# Designing a minibinder against an amidohydrolase strand edge

An exposed β-strand poses two chemical problems: its backbone needs hydrogen-bond partners, and the mixed nonpolar and charged side chains around it need compatible neighbours. Here the strand belongs to an amidohydrolase family protein from *Paeniclostridium sordellii*, and the binder has 90 residues.

Target sequence, possibly a single domain: MEIIDAHVHSLECGIMCGGEADVRLEPVMNGLNEMGISKALFVPINDISWQDVDKMNDYMVDIVKDNKNIIGFIDIDISKVHYYRGIEKLENYIKKYHKLGLRV

Starting binder: GEEDKLNLKINIENLEAFGVSSGIVIAKISRKVDGYDDVFVYYDKKTDDVYIHFFSSSPKSGSPNIIFKMSLEEAKNVPIKELLDIIKKI

Modelled complex:
Amino acid sequence: MEIIDAHVHSLECGIMCGGEADVRLEPVMNGLNEMGISKALFVPINDISWQDVDKMNDYMVDIVKDNKNIIGFIDIDISKVHYYRGIEKLENYIKKYHKLGLRV
Amino acid sequence: GEEDKLNLKINIENLEAFGVSSGIVIAKISRKVDGYDDVFVYYDKKTDDVYIHFFSSSPKSGSPNIIFKMSLEEAKNVPIKELLDIIKKI
């Protein structure tokens, strides 16, 4: 029997929930290992700005590149796409990160 | 309904990323089971693997989203309470 966590958050800056949790990759992976979790689905945390979406996605690419037991999802804020990027550019954005190993 | 079809699609796509090639939903429990919204059971006939997904829309409320992967034979013999007890240790 294998145990998979289907909803994991990690932030490169490390702090979540008002400073109560260190969610940098190492503490998160150590927690998963201690709990006997062999695979995980990493879900992005949306932010207010599109720059933070790019940083989240670049961080997620680094995670999945080095960790074959992790599936990472693309961070997309559709409410910001029409403001900054347009729908036509969204398809190219998704294709970019999908080629880098992220899922939709 | 439409929400159920969307949830099933998302769950199947997530499992496909781990190598599930032909998973089918063989059961769905839509009653709240110890704080979960749904429990989905997927069977991959190519590998004879069963995936049991304890789904919560609010995983921060002490109901983490956990998938148990096991053989069909294991799945026939495991009570849901035993899986919930394992989750409580997480």

The binder's fourth strand and the preceding loop run along the target's N-terminal segment, with backbone hydrogen bonds from N65, I67 and K69 to target A6, I4 and E2, respectively. Binder helix 1 covers a nonpolar patch formed by target I4, L41, I71 and F73.

All structures and effects on binding come from computation, not experiment. Each variant is built on and compared with the template, the best design so far. Residues belong to the binder unless marked as the target's.

## 1. K69I and I90L

K69 forms a salt bridge with target E2, close to target K39, while the C-terminal I90 touches target M35 and I37. The variant ranks worse. I69 keeps the backbone bond and reaches target I4, but the salt bridge disappears, I67 loses its packing against target I4, and L90 loses target I37. The new nonpolar contact apparently cannot cover these losses.

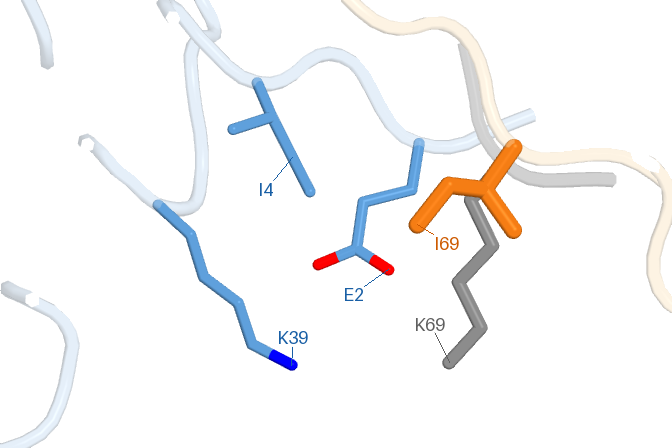
K69I beside target E2, I4 and K39, with the old side chain gray, the new one orange and target residues blue. Here and below, any dashes link polar atoms that lie close in one sampled model; the text counts only contacts that most of the models share.

## 2. I66R and I90V

I66, on strand 4, lies against target D5, and I90 against target M35 and I37. The predicted effect is strongly negative. Arginine could in principle pair with aspartate, but the complex is too uncertain for contacts to explain the result.

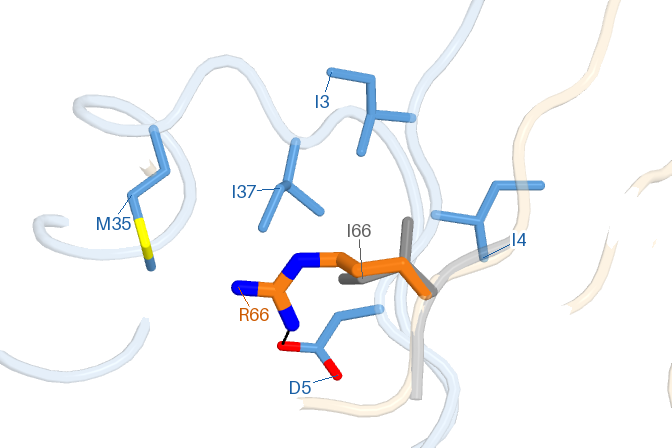
I66R with target I3, I4, D5, M35 and I37.

## 3. N14E and I66Y

N14, on helix 1, touches target L41 and F73, and I66 touches target D5. Predicted affinity decreases. Y66 adds contact with target I37, while E14 has no lasting partner. A carboxylate may suit the nonpolar patch poorly, though the tyrosine could also contribute.

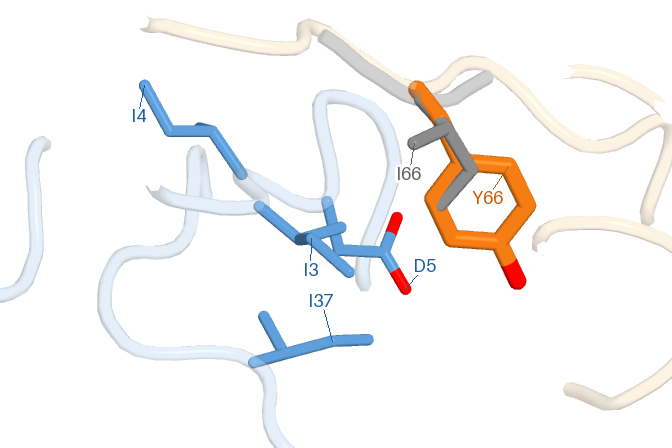
I66Y with target I3, I4, D5 and I37.

## 4. F18L and S63Y

F18, on helix 1, meets target I4, K39, L41 and I71; loop residue S63 makes no regular contact. This variant ranks higher and becomes the template. L18 keeps the nonpolar partners without touching target K39, and A17 shifts from target I71 to F73. Y63 finds no stable partner. Leucine may let the helix settle better, but the two changes are not tested separately.

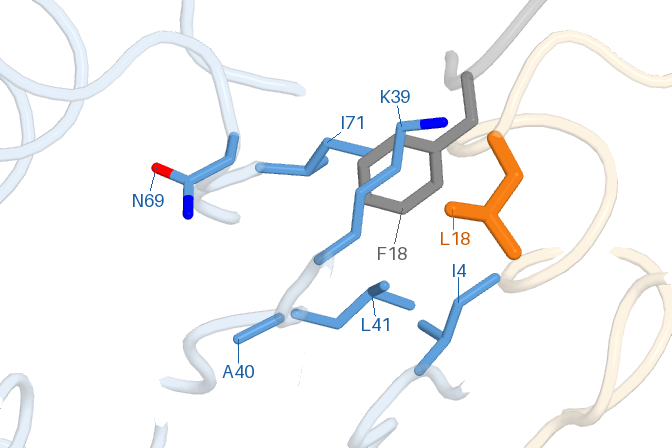
F18L with target I4, K39, A40, L41, N69 and I71.

## 5. K69R and E74L

K69 pairs with target E2, and E74, on helix 2, hydrogen-bonds to the backbone of target M1. Predicted affinity decreases sharply. No reliable binding geometry emerges, so the cause is open. Arginine preserves the charge with a different shape, while leucine's side chain cannot supply the hydrogen bond.

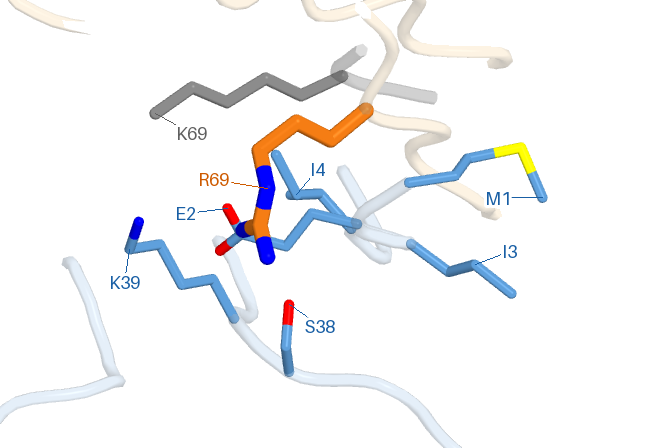
K69R, laid onto the template's pose, with target M1, E2, I3, I4, S38 and K39.

## 6. N14M and L18Y

N14 now touches target L41, and L18 sits among target I4, L41 and I71. The pair ranks lower. M14 gains no new partner, and Y18 reaches target K39, as phenylalanine did. This fits a preference for leucine over an aromatic ring, although methionine may share the cost.

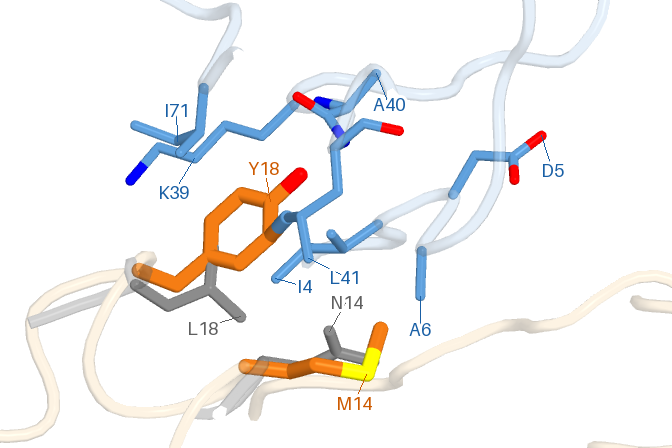
L18Y and N14M with target I4, D5, A6, K39, A40, L41 and I71.

## 7. E13K and I90M

E13, on helix 1, has no consistent target contact, and I90 touches only target M35 in this template. The predicted effect is positive, and both changes are carried forward. K13 lies against target F73 and V104, while M90 reaches target I3 as well as M35. Both long, flexible side chains plausibly bury more nonpolar surface at the interface's margins.

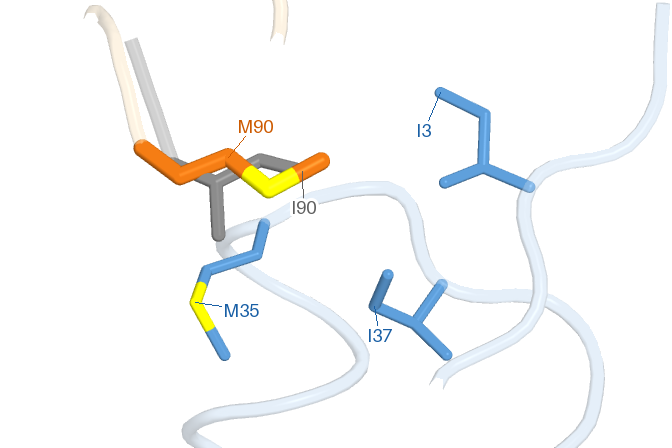
I90M with target I3, M35 and I37.

## 8. F55I and N65S

F55, on strand 3, makes no sustained target contact. N65 bonds to the backbone of target A6 and touches target H7. The variant ranks better and becomes the template. S65 keeps the backbone bond but loses target H7, K13 loses target V104, and I55 gains no partner. These contacts do not explain the gain.

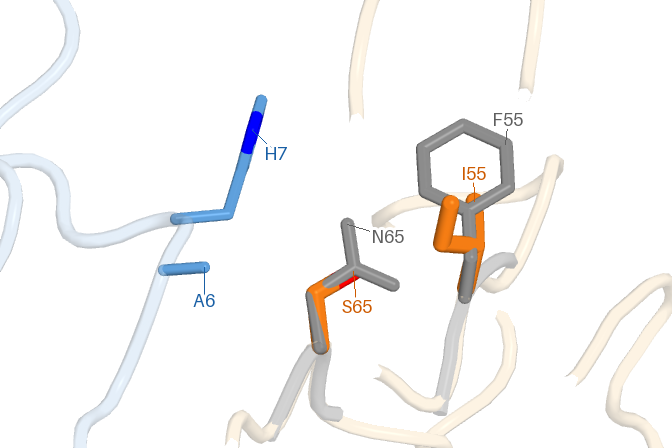
N65S and F55I with target A6 and H7.

## 9. I66V and M90H

I66 rests against target D5, and M90 now spans target I3, M35 and I37. The result ranks far lower. V66 loses target D5 and only grazes target I3, I4 and M35. H90 keeps target M35 and bonds to the backbone of target E34, but loses both isoleucines. Thinner packing at either position probably outweighs the new hydrogen bond.

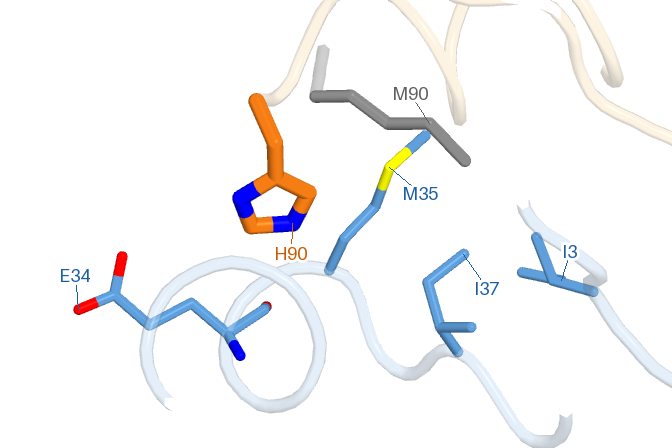
M90H with target I3, E34, M35 and I37.

## 10. M70H and M90R

M70, on strand 4, touches target M1, and M90 covers target I3, M35 and I37. These changes are expected to reduce affinity. H70 still meets target M1, joined by I86, but R90 has no settled contact. A charge facing the nonpolar cluster is a likely cost.

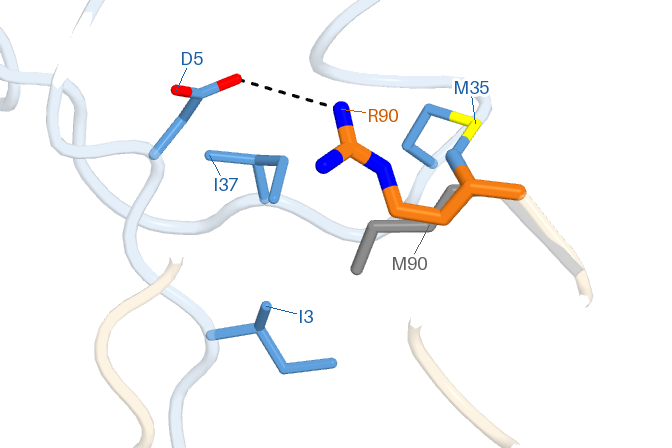
M90R with target I3, D5, M35 and I37.

## 11. S65N and I86L

S65 bonds to the backbone of target A6, and I86, on helix 3, brushes target M1 and I3. Predicted affinity is essentially unchanged, and the template stays. N65 keeps the bond and regains target H7, while L86 only skims target M1. The backbone bond seems to matter more here than the choice of serine or asparagine, though I86L could mask a difference.

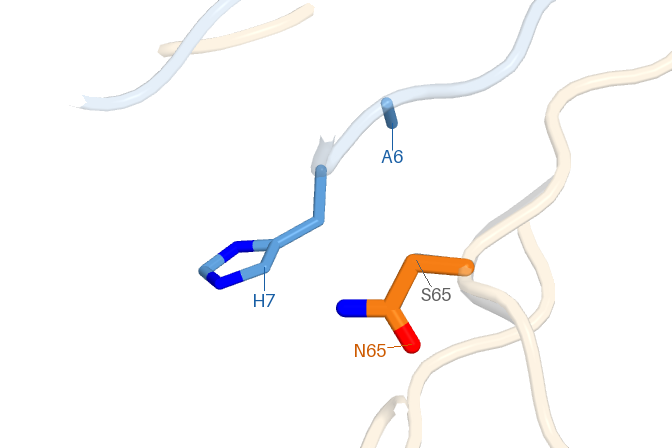
S65N with target A6 and H7.

## 12. A17D and F68A

A17 faces target F73, and F68, on strand 4, covers target M1 and I3. The variant ranks much worse. D17 sits against target I71 and F73, while A68 scarcely reaches target M1, E2 and I3. K13 trades target F73 for a hydrogen bond to the backbone of target V104, and I66 gains target I3. Burying a charge and removing an aromatic ring are both plausible penalties.

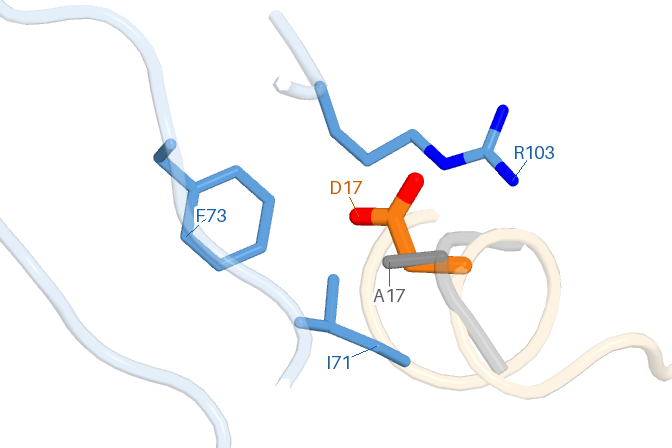
A17D with target I71, F73 and R103.

## 13. I67M and K69S

I67 contacts target I4 and A6, and K69 makes the salt bridge to target E2. Predicted affinity decreases greatly. Both backbone bonds survive, but M67 loses target A6, and S69 loses both packing and charge pairing with target E2. Strand pairing apparently needs support from the side chains.

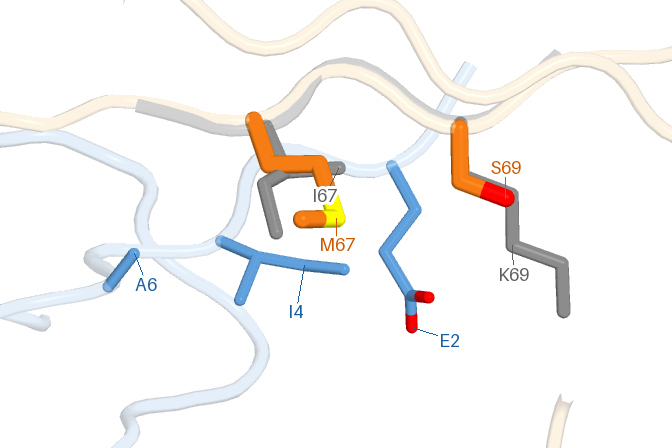
I67M and K69S with target E2, I4 and A6.

## 14. A17I and I67Y

A17 touches target F73, while I67 fits against target I4 and A6. This combination ranks far worse. The binder cannot be placed with confidence, leaving no contacts to interpret. Both replacements are larger, so crowding is one possibility.

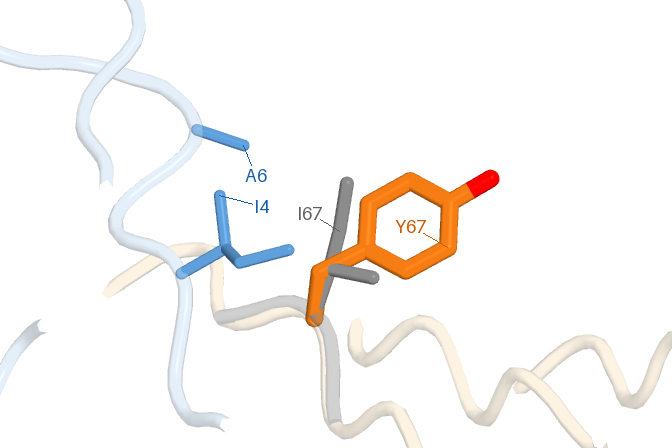
I67Y with target I4 and A6.

## 15. L18A and K69N

L18 bridges target I4, L41 and I71, and K69 pairs with target E2. The changes are expected to reduce affinity substantially. A18 retains only target I4 from that patch, though its backbone bonds to target K39. N69 keeps just its backbone bond. Elsewhere, K13 bonds to target V104 and A17 gains target L41, while E74 loses target M1 and M90 loses target I37. Lost packing and the missing salt bridge probably dominate.

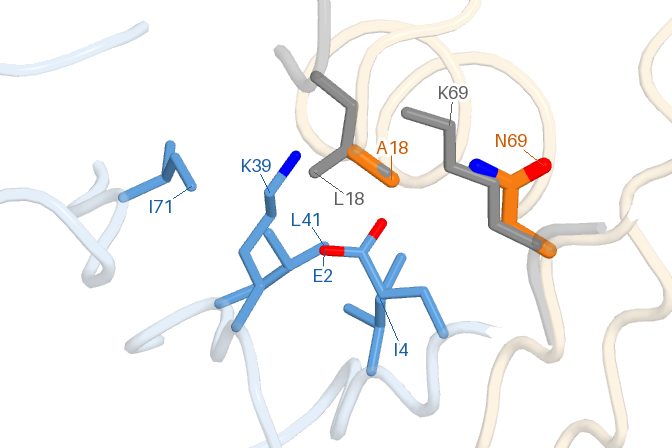
L18A and K69N with target E2, I4, K39, L41 and I71.

## 16. L18I and I67L

L18 touches target I4, L41 and I71, and I67 touches target I4 and A6. The predicted effect is large and negative. I18 reaches only target I71, and L67 keeps its backbone bond but loses target A6. Because these are swaps between isomers, the position of the branch likely matters.

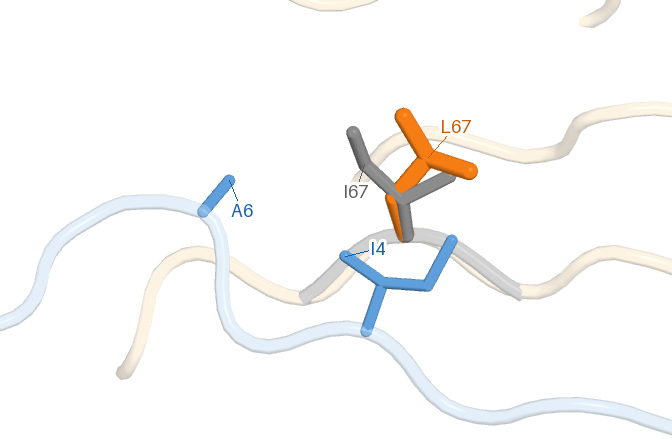
I67L with target I4 and A6.

## 17. A17L and L18T

A17 meets target F73, beside L18 on target I4, L41 and I71. The variant ranks much lower. Neither new residue holds a contact, and K13, N14 and E74 lose target F73, L41 and M1, respectively. Extra bulk next to a smaller, polar, β-branched residue may unseat helix 1.

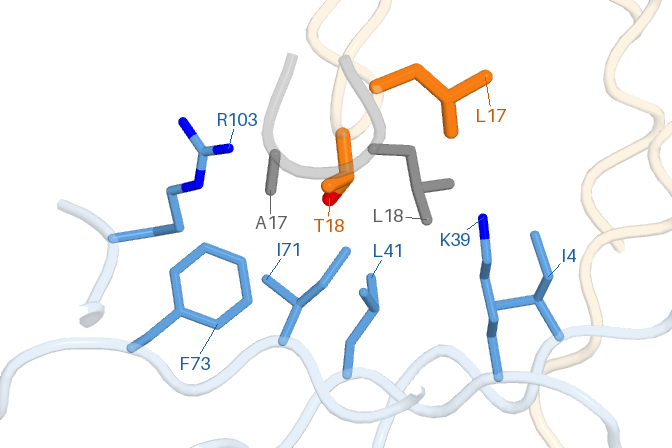
L18T and A17L with target I4, K39, L41, I71, F73 and R103.

## The final design and what the target favors

Variant 8 is the best overall. It carries E13K, F18L, F55I, S63Y, N65S and I90M, ranks far higher than the start, and has a confidently predicted interface.

Final binder: GEEDKLNLKINIKNLEALGVSSGIVIAKISRKVDGYDDVFVYYDKKTDDVYIHFISSSPKSGYPSIIFKMSLEEAKNVPIKELLDIIKKM

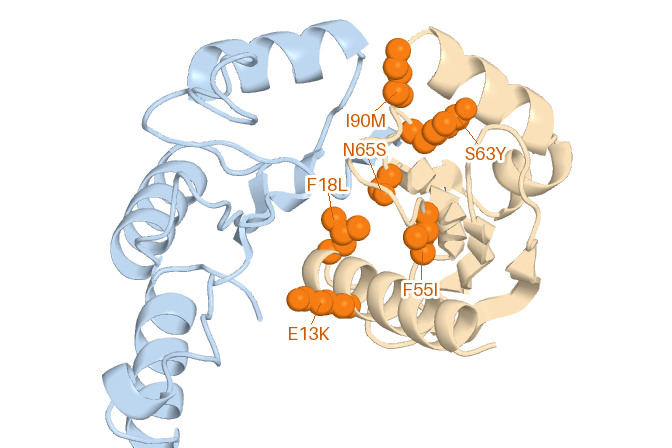
The final complex, with the target pale blue, the binder pale orange and side chains that differ from the start as orange spheres.

Because changes come in pairs, preferences at single positions are inferences. The predictions favor backbone pairing from positions 65, 67 and 69 to target A6, I4 and E2, supported by well-fitted side chains: isoleucine at 66 against target D5, isoleucine at 67 against target I4 and A6, phenylalanine at 68 over target M1 and I3, and lysine at 69 for the salt bridge to target E2. M70 and E74 add packing and a hydrogen bond at target M1. Position 65 appears to accept serine or asparagine.

On helix 1, the predictions favor leucine at 18 for target I4, L41 and I71, a small alanine at 17 and a long lysine at 13 beside target F73, and a neutral asparagine at 14 by target L41. At position 90 they favor flexible, nonpolar methionine across target I3, M35 and I37.

They disfavor charged residues at 14, 17 or 90, added bulk at 17, and any of the tested replacements for L18, I67 or K69. Nonpolar character alone appears insufficient where the helix and strand meet target I4, so the shapes of L18 and I67 are worth preserving.